# Editing a minibinder against ribonuclease VapC

The target is an archaeal ribonuclease, VapC.

Target sequence: MASRYLLDASALYPLVLRLRENILAYTGLFAALDLTVYEVGNVIWKEYRRGRVRDPLVVARLFQEILGNVQVLRLQAHLREVVELATSENLTFYDASYLYAARAHGMKLVTEDNDLQRFPESISIEQLLRELELQV

Starting binder: EELEIRLPINPNSNETIEITPEQYEKIIDFQRKFARTVFGIDEDEELTDEELREIMDDFFDYFFVDDDDDDDR

Here is the predicted structure of the unmutated complex.
Amino acid sequence: MASRYLLDASALYPLVLRLRENILAYTGLFAALDLTVYEVGNVIWKEYRRGRVRDPLVVARLFQEILGNVQVLRLQAHLREVVELATSENLTFYDASYLYAARAHGMKLVTEDNDLQRFPESISIEQLLRELELQV
Amino acid sequence: EELEIRLPINPNSNETIEITPEQYEKIIDFQRKFARTVFGIDEDEELTDEELREIMDDFFDYFFVDDDDDDDR
């Protein structure tokens, strides 16, 4: 079964807090970028510094296990195309990476990032949860 | 099998999900793996599904601290 939803870290992190390990029921529908690993690691680090995460190593293990169950997409062969998208759409390279990957694979991009939400490929976490509830 | 299993998402919510037996087994397998690797629970120690759920409840309750739920001294 091909993945249907590409998640960025702004979606993946709170989605895990919302669904907890139950997210594993849906990971066959999910993809992430290799970039997502770095972004999630940074979120865990920041949340630790803010006092919202007690032990970042244990939390990192949780996310590592979840990410091991999703399709990870790599974009190194498409650097030029992503830079072109970033410049034409006035996005950071990182945001353009997600938009590019979503378009190239025909996926919906699940994001809470305002800069990405203006694109038709983008849905919010709440929209994702509504779509998942229709899968019974 | 096309059976559906209803699960509560967490103890603080009335939200549930409906999943297949295959999806349920993925969740349980993860909980077992997590209990072993994170909490050092021996493979010989057979945990019930309820005990695994309690471990995960305790995990999320302890390691993710709400801003309004300070553990101030």

Every structure and change in binding here is computed rather than measured.

## The helices and their neighboring loops

The first mutant changes I to L at position 9 and F to L at positions 63 and 64. Relative to the template, meaning the best design so far, it is predicted to disfavor complex formation. Both L9 and L63 keep their backbone hydrogen bonds. Just beyond helix 2, however, L64 reaches only target L17, whereas F64 also covers target V53, V59 and L62. Leucine probably underfills this hydrophobic patch.

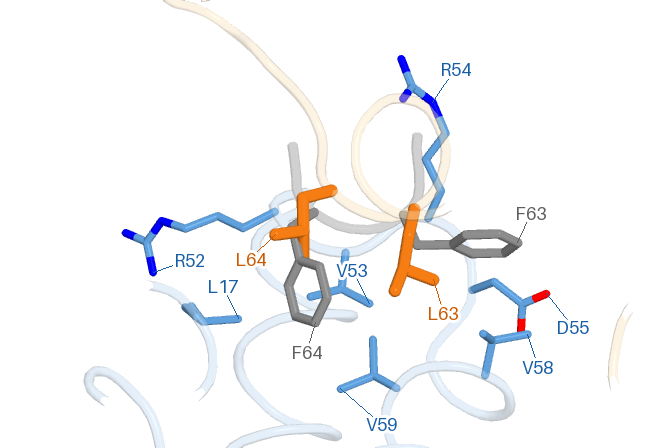
F to L at positions 63 and 64 (old side chains gray, new orange), with target L17, R54 and V59 in blue. Dashes in these pictures mark polar contacts in a single prediction; some don't hold up in repeat predictions, and the text doesn't count them.

With I to A at position 27 and F to I at positions 30 and 60, modeling suggests a large loss of affinity. No reliable complex emerges. In the template both rings, one from each helix, meet target L62, so shrinking them may hollow out the interface.

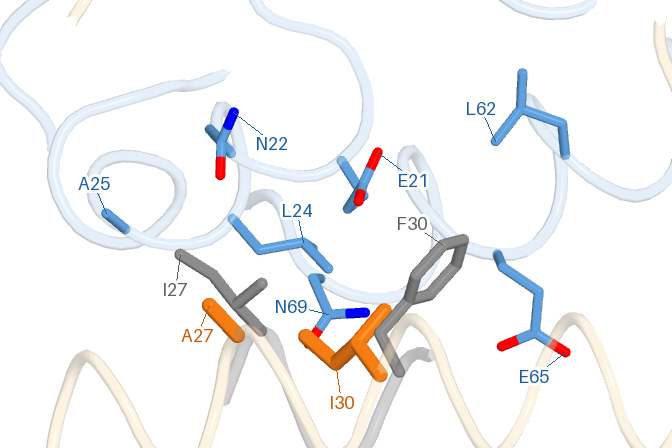
Edits to A27 and I30, overlaid on the template pose near target N22, L24 and L62.

For N to H at position 10, I to Q at 27 and F to Y at 63, the computed outcome is negative. Q27 and Y63 keep their predecessors' partners, but loop residue 10 leaves target R20, and helix 1 loses hydrogen bonds to target E21 and T27. These losses may outweigh the contacts gained elsewhere.

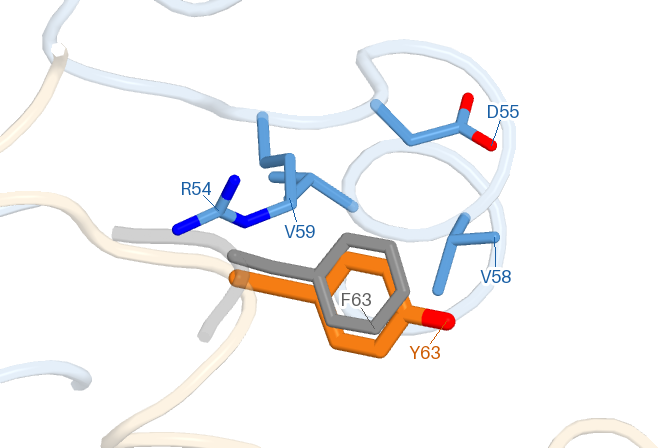
F to Y at position 63, beside target R54, D55 and V58.

Changing I to M at position 17, V to I at 65 and D to E at 67 leaves predicted affinity about level, so the template stays. M17 additionally reaches target Y26 and L134, without evident benefit. The conservative loop edits preserve the backbone pairing and salt bridge with target R52.

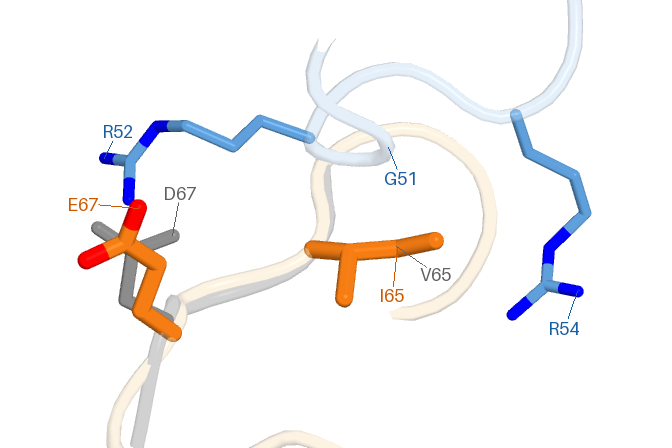
Edits to I65 and E67, beside target R52 and R54.

## Helix 1 and the aromatic cluster

With T to S at position 16, Q to S at 31 and K to H at 33, the modeled interaction gains greatly in strength, and this mutant becomes the template. H33 hydrogen-bonds to target E65, which lysine only grazes, while S16 remains peripheral. S31 gives up glutamine's hydrogen bond to target E21, which now meets binder I27 and forms a salt bridge with binder R53. The smaller serine may make room for that pairing, though no edit is tested alone.

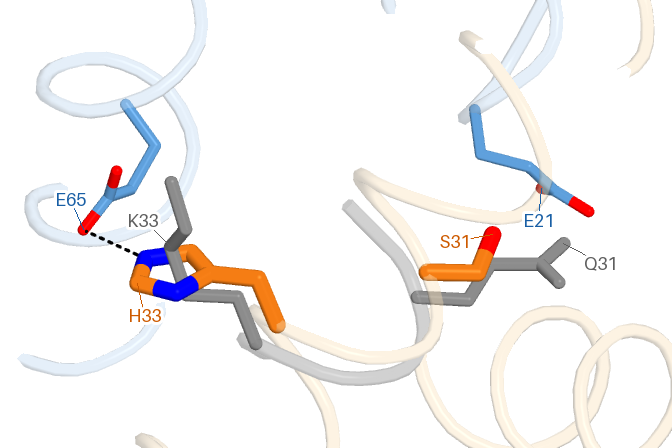
Edits to S31 and H33, with target E21 and E65.

After E to D at position 15 and F to L at positions 59 and 64, predicted binding is far weaker than the template's. The shorter D15 loses the salt bridge to target R18, L59 lets go of target V58 and L62, and L64 misses target Y13, L62 and F63. Each edit keeps its chemical class but seems to lack the reach.

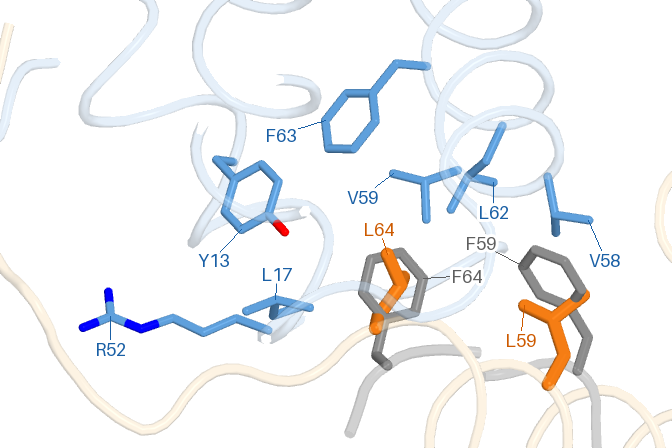
F to L at positions 59 and 64, near target L17, V58 and L62.

Together, I to N at position 9, I to Y at 27 and F to L at 64 are expected to strongly disfavor the complex. The binder cannot be placed with confidence. Position 64 again loses its ring, and tyrosine may crowd target E21, N22 and A25.

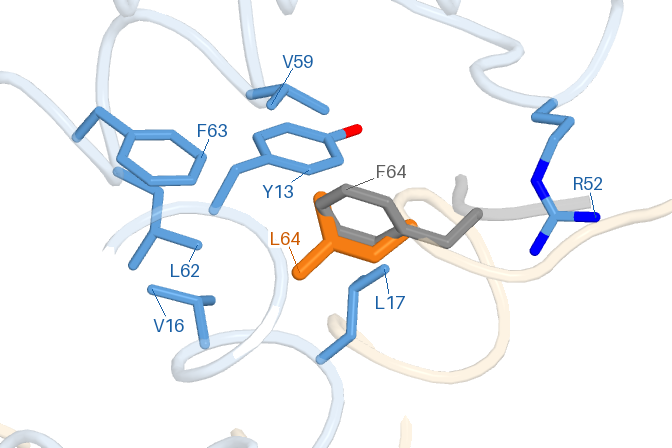
F to L at position 64, among target Y13, L17 and V59.

Upon K to R at position 26, F to L at 39 and D to N at 61, modeling suggests the binder gains affinity, and all three edits carry forward. R26 hydrogen-bonds to the backbone of target L24 and A25, a plausible benefit of its branched guanidinium group. L39 just brushes target V58, and N61 replaces a salt bridge to target R20 with a hydrogen bond.

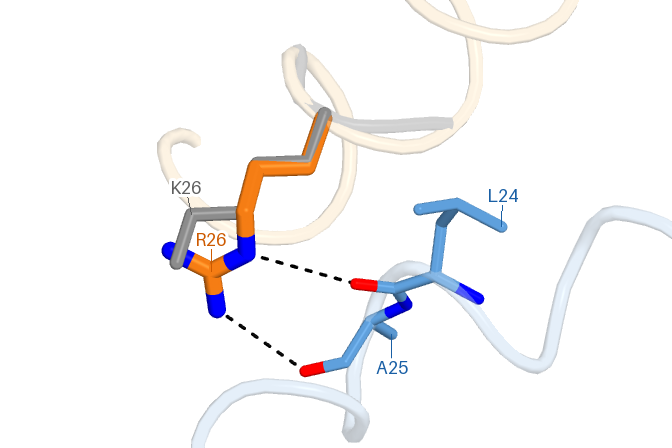
K to R at position 26, beside target L24 and A25.

## Around the target's charged residues

For F to N at position 34, R to V at 53 and F to W at 63, the computed outcome is strongly negative. Without a dependable pose the cause is uncertain, but asparagine is a poor partner for target L62, and valine cannot form arginine's salt bridge to target E21.

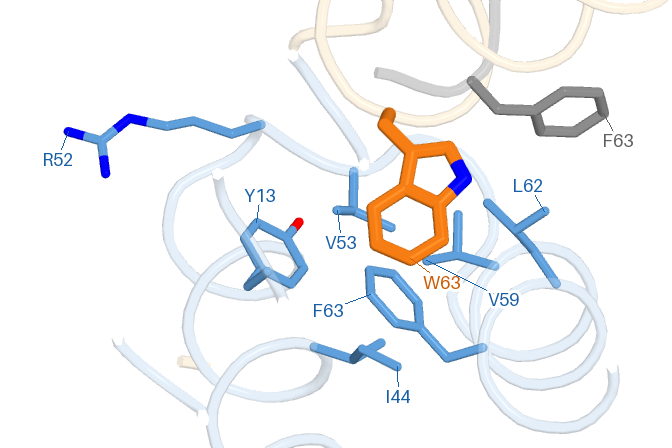
F to W at position 63, overlaid on the template pose near target V53 and V59.

Changing I to P at position 9, H to K at 33 and V to E at 65 compromises predicted affinity. K33 and E65 of the binder gain salt bridges to target E65 and R54, respectively. These apparently fail to offset other costs, perhaps including position 9's lost backbone hydrogen bond to target N22.

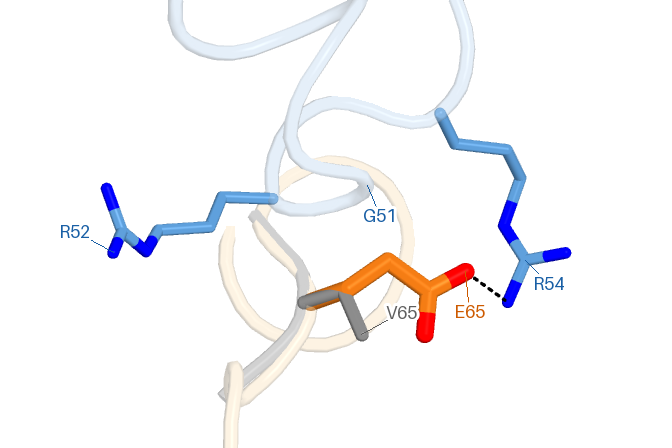
V to E at position 65, beside target R52 and R54.

With I to V at position 27, R to K at 53 and R to Q at 73, the modeled interaction loses strength. V27 keeps isoleucine's partners, and position 73 makes no lasting contact either way. K53 is the likelier cause: it loses arginine's links to target E21 and N22, while binder D57 now sits near the like-charged E21.

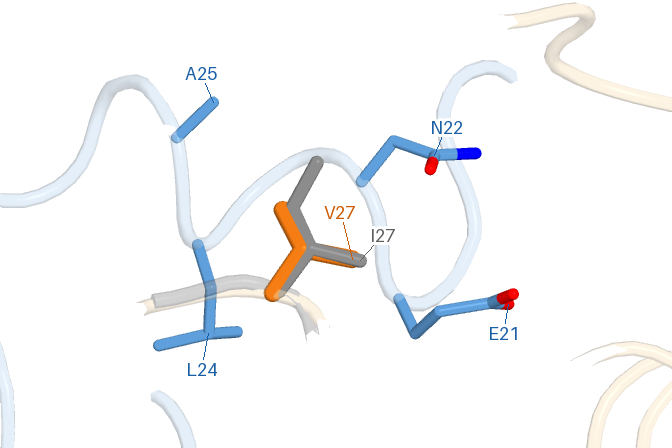
I to V at position 27, among target E21, N22, L24 and A25.

After I to L at position 17, M to R at 56 and V to W at 65, predicted binding is much weaker. The binder's placement is uncertain, so contacts cannot explain the drop. In the template, M56 rests against target E21, and V65 against target R52 and R54, where bulkier residues may fit poorly.

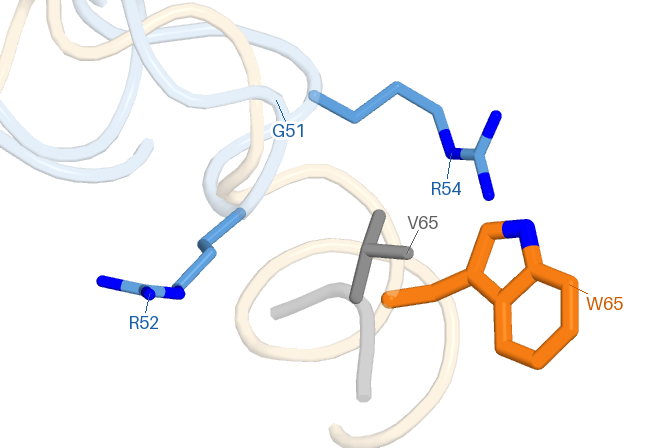
V to W at position 65, overlaid on the template pose near target R52 and R54.

## The rings around target L62

Relative to the template, F to W at position 30, F to I at 59 and Y to W at 62 are predicted to disfavor the complex sharply. No trustworthy pose results. Tryptophan may overfill F30's site among target L24, L62 and I66, while I59 may fall short of target V58 and L62, as leucine does.

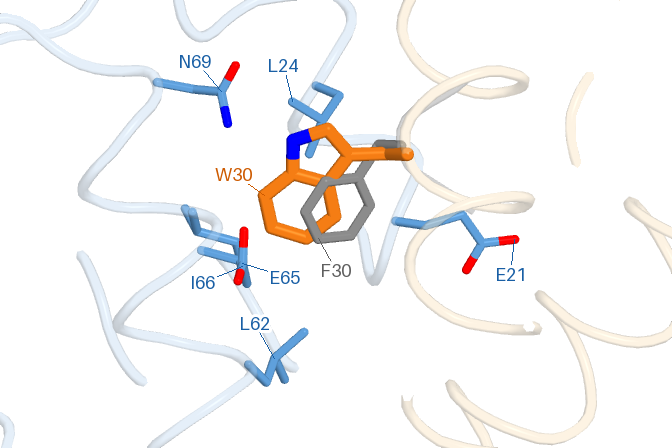
F to W at position 30, overlaid on the template pose near target L24, L62 and I66.

Upon F to W at position 34, F to I at 60 and Y to F at 62, modeling suggests a steep fall in affinity. The complex is again unresolved. Binder F34 and F60 both contact target L62, so reshaping them could spoil the fit, although losing the hydroxyl of binder Y62 may also matter.

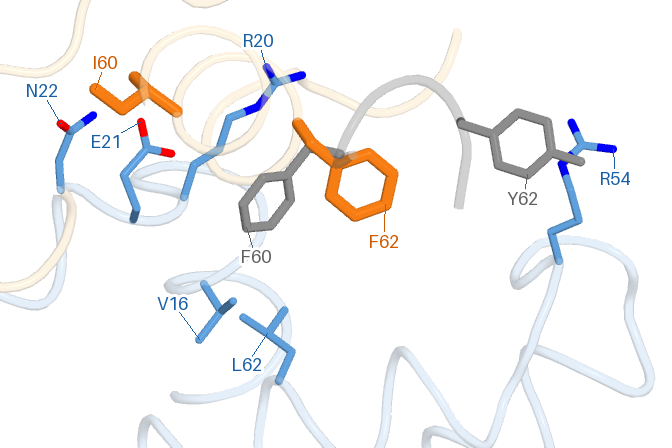
Edits to I60 and F62, overlaid on the template pose near target R20, R54 and L62.

## The polar rim

For P to S at position 8, S to N at 31 and D to Y at 57, the computed effect on binding is negative. Position 8 still only skims target N22. Y57 forfeits the salt bridge to target R20, and N31 puts more bulk against target E21; either could contribute.

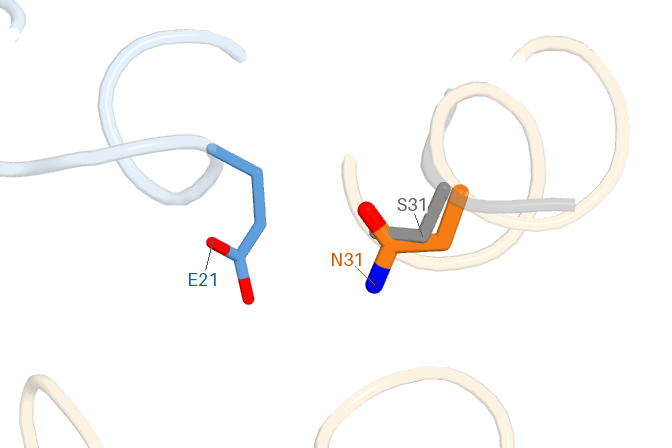
S to N at position 31, beside target E21.

Changing E to R at position 4, N to D at 10 and V to P at 65 roughly preserves predicted affinity, and the template stands. R4 stays off the interface, while D10 gains a salt bridge to target R20. P65, lacking an amide hydrogen, loses the backbone pairing with target R52 but adds contact with target V53. Gain and loss may cancel.

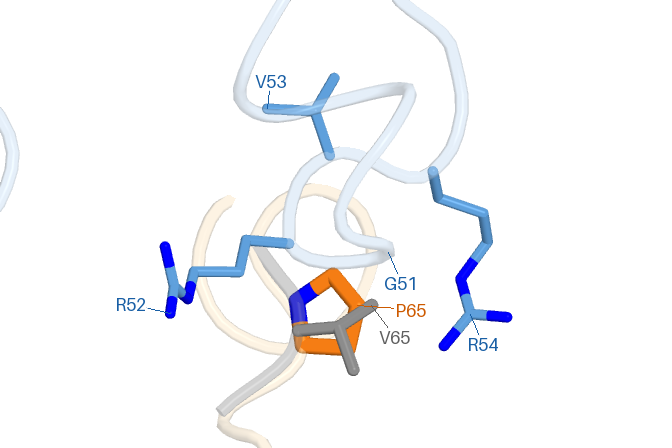
V to P at position 65, alongside target R52, V53 and R54.

## What VapC wants from a binder

The best design carries S16, R26, S31, H33, L39 and N61, and is predicted to bind far better than the start.

Its sequence: EELEIRLPINPNSNESIEITPEQYERIIDFSRHFARTVLGIDEDEELTDEELREIMDDFFNYFFVDDDDDDDR

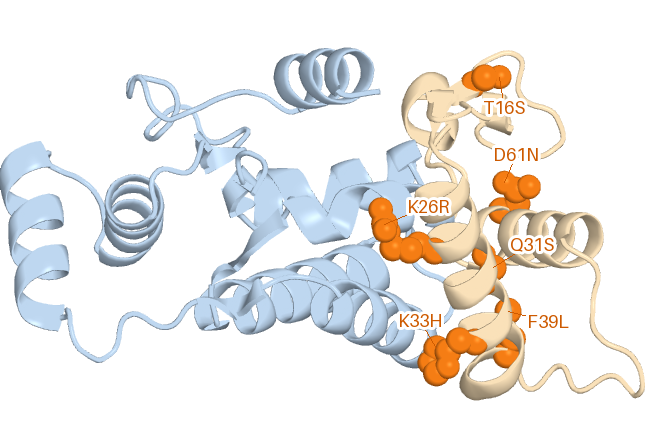
The final complex, with the target pale blue, the binder pale orange and side chains changed from the start as orange spheres.

The predictions favor phenylalanines at binder positions 30, 34, 59, 60, 63 and 64, covering the hydrophobic surface around target L17, V58, V59 and L62. Every mutant that alters one fares worse, although the edits always come in groups.

Around that core, they favor polar groups with the right reach: binder R26 at the backbone of target L24 and A25, H33 at target E65, R53 at target E21, and D57 at target R20. They also favor a small serine at position 31 and isoleucine at 9 and 27. Binder residues 62, 63 and 65 use their backbones to hold target R54 and R52, with valine, isoleucine and even proline tolerated at 65.

The models argue against trimming or enlarging the core rings, replacing R53 even with lysine, and assuming that an extra salt bridge must help.